Researcher: A tryptophan stands out amid the hydrophobic and acidic residues of this site on a DUF2691 family protein from Bacillota.

The target sequence is MYYTYMDKVFEALTNVHLKYNWLISNYECNCYPNELIPFGKEYVWITGEKLNQIIFENEIQFIWGVFSAFEKDIKKEDALKYPLPYADGNPSYWRNNFNIQHPLAKIEIVPWDSTLVLIIAEENIVVESFLKSFPLAEELSEYNSRH

Our starting minibinder is QQYRYVFAPEDVPDEETEEYIRRLKAAGDDLEAKREIYREFLEEFPNYGGPNSPAMQELRALLREIIRAR

Modeller: Every structure here is a computed model of the pair, so each outcome is a prediction, not a measurement.

Researcher: Does R4Q+F7P+N47T+R60K push the binder's affinity up or down?

Modeller: Down, by prediction. In the binder's strand, Q4 loses arginine's hydrogen bonds to target F98 and N99, and P7, lacking an amide hydrogen, loses the backbone pairing with target V117. K60 gives up a salt bridge to target D113, while T47 settles against target Y3. No single mutation can be blamed.

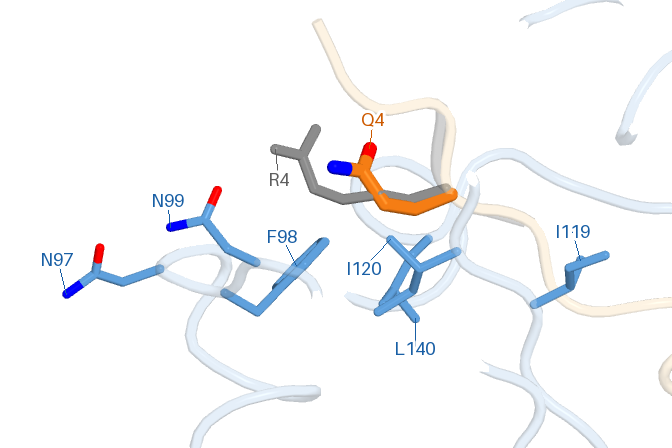
R4Q is shown with the old side chain gray, the new one orange, and target N97, F98, N99, I119, I120 and L140 blue. These views use one predicted model apiece and draw its polar contacts as dashes; the discussion ignores those that don't recur across predictions.

Researcher: Would swapping the parent sequence for L42P improve our hit?

Modeller: No, it's predicted to be a lateral change. This second-helix position leaves target Y2, but binder E43 takes up that contact and F45 reaches target M1, perhaps compensating. The parent sequence stays.

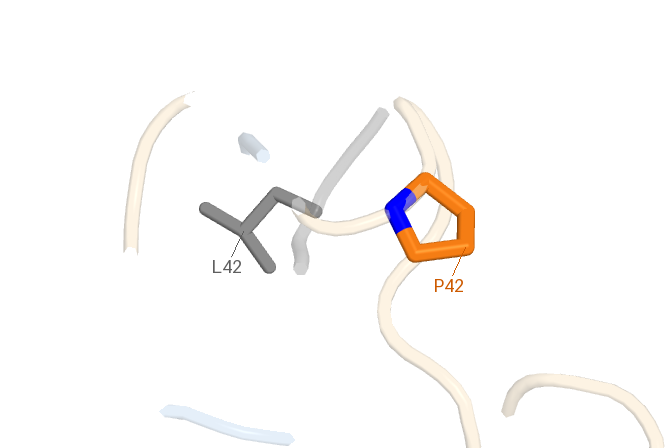
L42P is shown with the old binder overlaid on the new pose.

Researcher: Would Y5N tighten or loosen the grip?

Modeller: Loosen it, in the model. Binder Y5 pairs its backbone with target I119 and lies against V127, L131, E138 and E139. The small, polar asparagine only grazes the target, suggesting that the ring helps seat the strand.

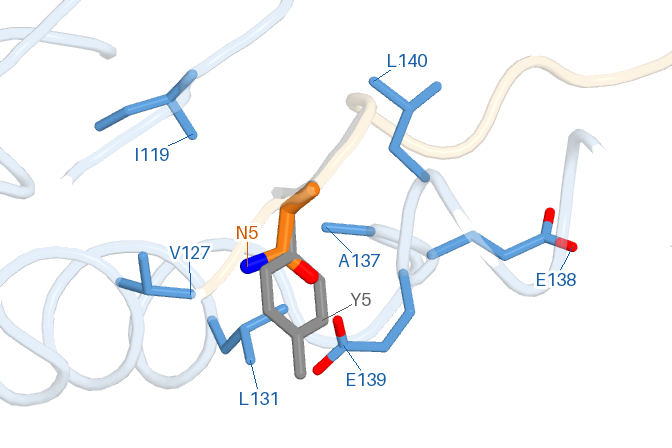
Y5N is shown near target I119, V127, L131, E138 and E139.

Researcher: Will the target be bound less tightly after A8I+R39L+E43P+R60P?

Modeller: Yes, far less tightly, we expect. The binder has no reliable placement, whereas A8 formerly touched target Y143 and R60 paired with target D113. Two prolines within helices could disrupt the fold, though neither is isolated.

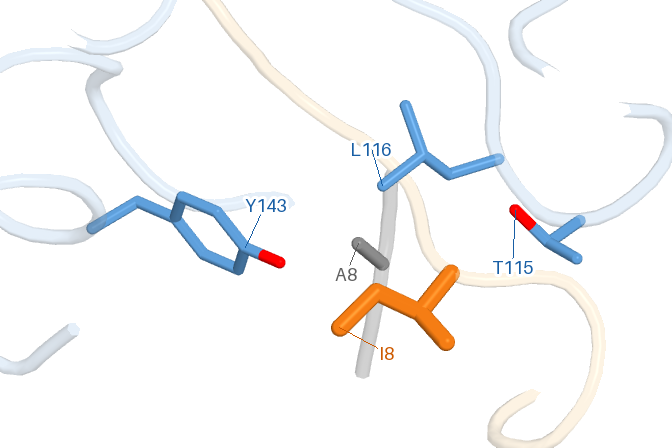
A8I is shown with target T115, L116 and Y143.

Researcher: Does Q2M+R4A+V6Y+Y48T hurt binding?

Modeller: Yes, it hurts predicted binding. Binder M2 loses a hydrogen bond to target I100, and A4 those to F98 and N99. Binder Y6 gains one to target E138 but leaves L116, and T48 merely brushes target T115. The losses apparently outweigh the gains.

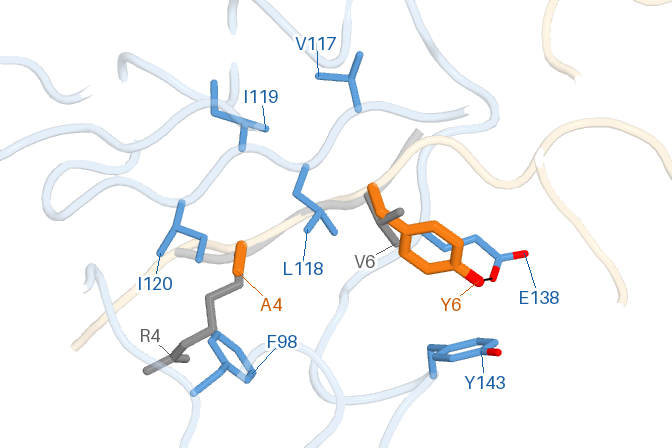
V6Y and R4A are shown with target F98, L118, I120, E138 and Y143.

Researcher: Is N52T deleterious to binding?

Modeller: No, it is computed to be neutral. Neither side chain makes lasting contact from this binder loop, which may explain the tolerance. The starting design remains the parent sequence.

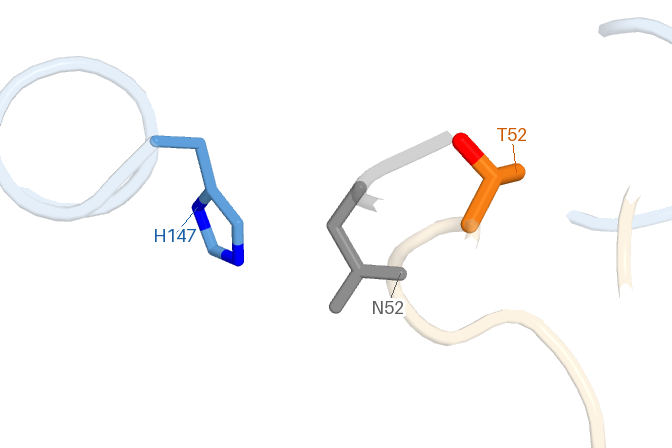
N52T is shown with target H147.

Researcher: Which way does Y5D push affinity?

Modeller: Sharply down, by prediction. The design no longer docks convincingly. Aspartate probably suits this strand position poorly, bringing negative charge toward the target's hydrophobic V127 and L131 and acidic E138 and E139.

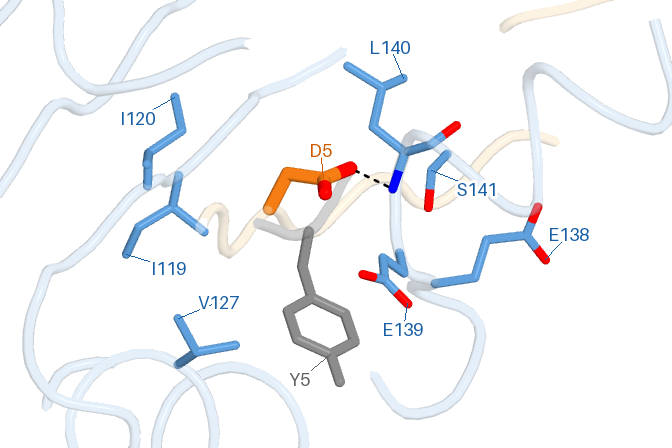
Y5D is shown with target I119, V127, E138 and E139.

Researcher: Would moving to P46Q improve our hit?

Modeller: Yes, a predicted improvement. The binder's loop proline only skims target M1, whereas glutamine rests against target Y3, perhaps through longer reach or a freer backbone. P46Q enters the parent sequence.

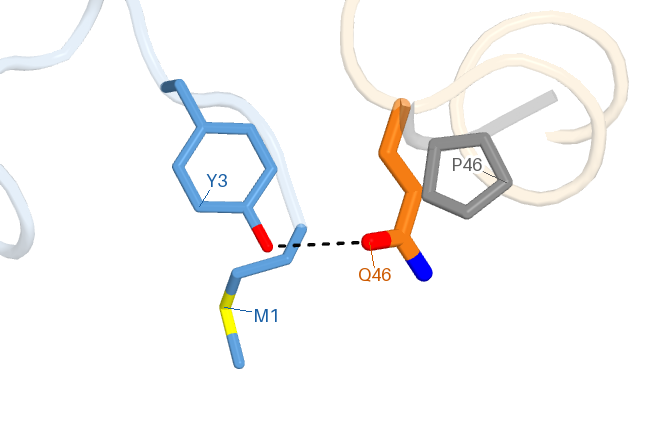
P46Q is shown with target M1 and Y3.

Researcher: Would Y38H tighten or loosen the hold on the target?

Modeller: Loosen it, the model says. From the binder's second helix, Y38 hydrogen-bonds to target Q61. Histidine hardly reaches that residue, probably because it is shorter.

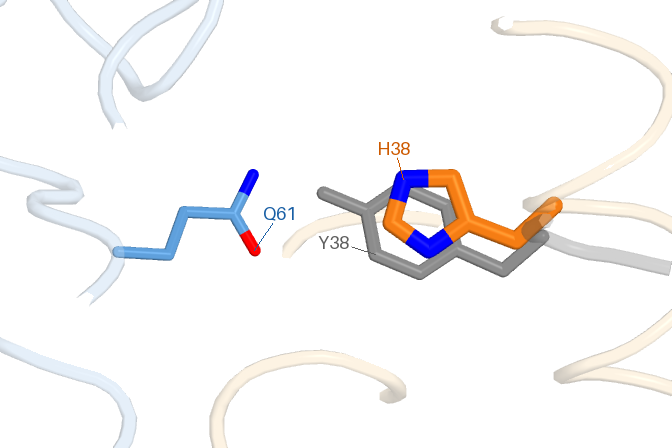
Y38H is shown with target Q61.

Researcher: Will the target be held less tightly after A8P?

Modeller: No, more tightly, as modelled. Just past the binder's strand, alanine touches target L116 and Y143; proline instead meets target Y3, F134, L136 and A137, and binder P9 gains target E138. The ring may stiffen the loop against this largely hydrophobic patch. A8P is carried forward.

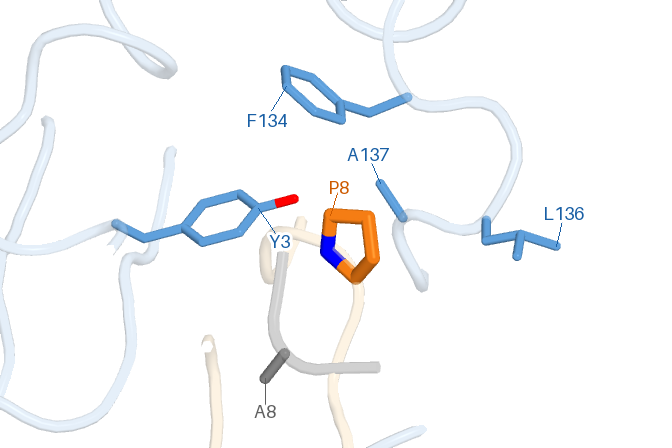
A8P is shown with target Y3, F134, L136 and A137, the old binder overlaid on the new pose.

Researcher: Does Y3E+Y38M+L42Y+Q46N hurt binding?

Modeller: Yes, predicted binding suffers badly. No dependable complex emerges. Binder Y3 had paired with target A121 and lain along E122, E123, N124 and V127, where glutamate could be repelled. Y38M also removes the hydroxyl available to target Q61, but the effects cannot be separated.

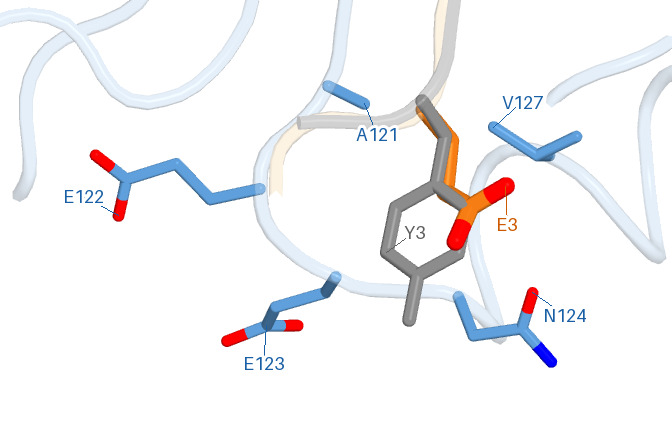
Y3E is shown with target A121, E122, E123, N124 and V127.

Researcher: Is Y5F+Y38L+G50L+P51Q deleterious?

Modeller: Yes, strongly so in the prediction. Binder F5 keeps most of tyrosine's contacts, but L38 loses the bond to target Q61, L50 presses on target T115, and Q51 leaves target W94. The cause may lie outside the strand, though this design cannot settle that.

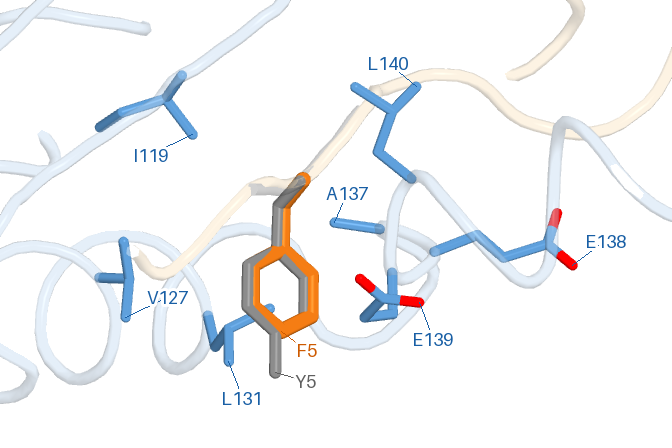
Y5F is shown with target I119, V127, L131 and A137.

Researcher: Does Q2I+Y5N+D11Q+N47S send affinity up or down?

Modeller: Far down, we expect. Binder I2 loses the hydrogen bond to target I100, N5 covers less surface, and Q11 loses aspartate's links to target R146 and H147. Position 47 shifts its hydrogen bond from target V117 to T115. Y5N, unfavorable alone, probably contributes.

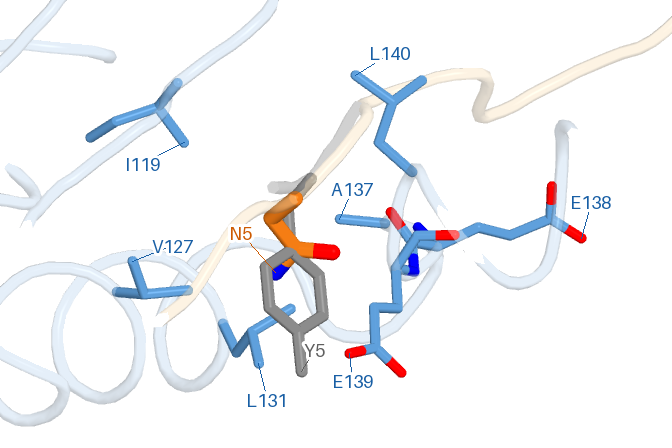
Y5N is shown with target I119, V127, L131 and E138.

Researcher: Would replacing the parent sequence with R39W improve our hit?

Modeller: No, a large predicted setback. The arginine, in the binder's second helix, has no stable partner on the target, while tryptophan touches target Y2. That added contact doesn't explain the decline.

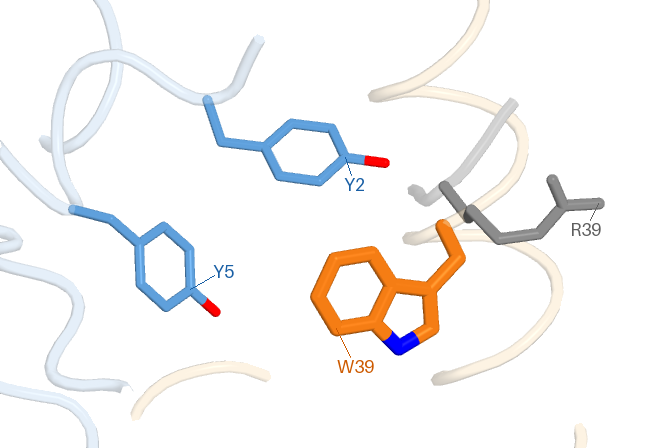
R39W is shown with target Y2 and Y5.

Researcher: Would R68L tighten or loosen the grip?

Modeller: Loosen it greatly, in the model. On the binder's third helix, leucine still touches target I63 but cannot form arginine's salt bridge with target E28. Binder R64 picks up that partner, apparently without making up the loss, and several loop contacts also disappear.

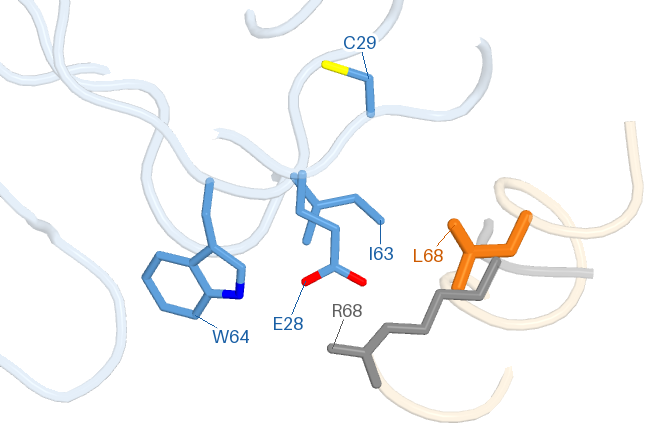
R68L is shown with target E28, C29, I63 and W64.

Researcher: Will the target be bound less tightly after Y5K?

Modeller: Yes, much less tightly, by prediction. Lysine keeps the backbone pairing and most neighbors, even adding a salt bridge to target E139. A flexible, charged chain seems a poor substitute for a ring over target V127, F130 and L131.

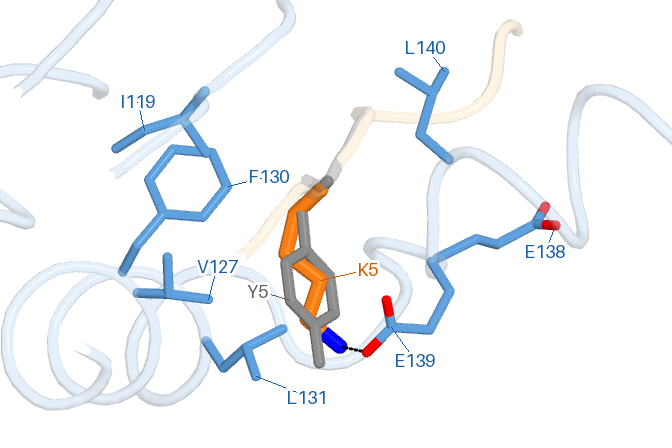
Y5K is shown with target V127, F130, L131 and E139.

Researcher: Does Q1N+R39D+L42E+P51Q hurt binding?

Modeller: No, it is predicted to help. Binder position 42 moves from target Y2 to M1, which binder Y38 now also touches. Binder Q51 leaves target W94, while N1 and D39 make little or no contact. Better packing around target M1 may matter, but no mutation earns individual credit. All four join the parent sequence.

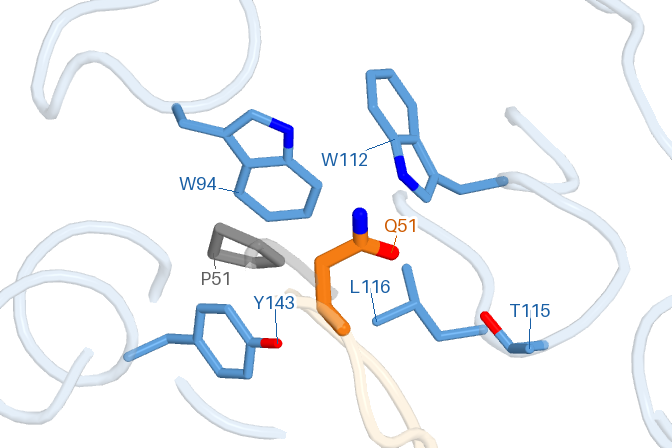
P51Q is shown with target W94, W112, T115, L116 and Y143, the old binder overlaid on the new pose.

Researcher: Is G50L deleterious to binding?

Modeller: Yes, severely, as computed. Glycine has no lasting target contact; leucine reaches target L116, while binder D11 stops resting against target H147. Those small changes hardly explain it, so the loop may need glycine's backbone freedom.

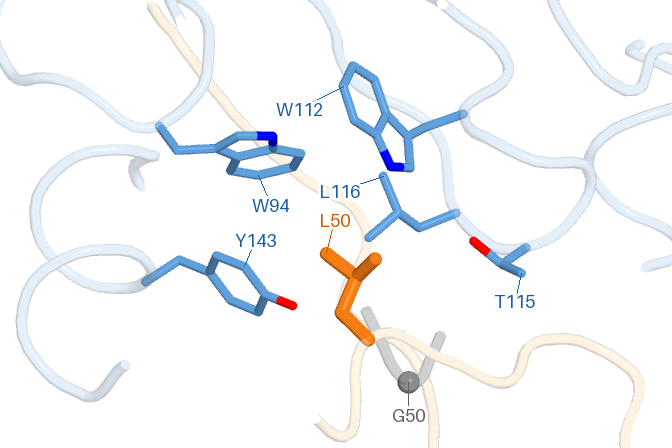
G50L is shown with target W94, W112, T115, L116 and Y143.

Researcher: Which design is best overall?

Modeller: The one carrying Q1N+A8P+R39D+L42E+P46Q+P51Q, predicted to bind far better than the start, with a confidently modelled interface.

Its sequence is NQYRYVFPPEDVPDEETEEYIRRLKAAGDDLEAKREIYDEFEEEFQNYGGQNSPAMQELRALLREIIRAR

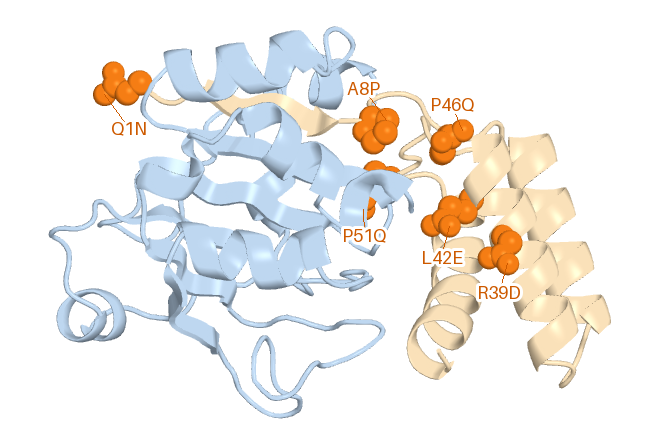
The final complex is shown with the target pale blue, the binder pale orange, and side chains that differ from the start as orange spheres.

Researcher: What does this target want from a binder?

Modeller: The predictions favor a strand at binder positions 3 to 7, backbone-paired with target A121, I119 and V117 on one side and L140 and E138 on the other. It carries aromatic rings at 3, 5 and 7, with hydrogen bonds from Q2 and R4. The evidence is firmest for binder Y5, where asparagine, aspartate and lysine each do worse.

Elsewhere they favor binder Y38 reaching target Q61, and arginines at 60, 64 and especially 68 facing target D113 and E28. The binder's loops do best with proline at 8, glutamine at 46 and glycine at 50. Acidic residues at 39 and 42 are supported only as part of a group. The models argue against bulky replacements such as W39 or L50 and, less certainly, against proline within the strand or third helix.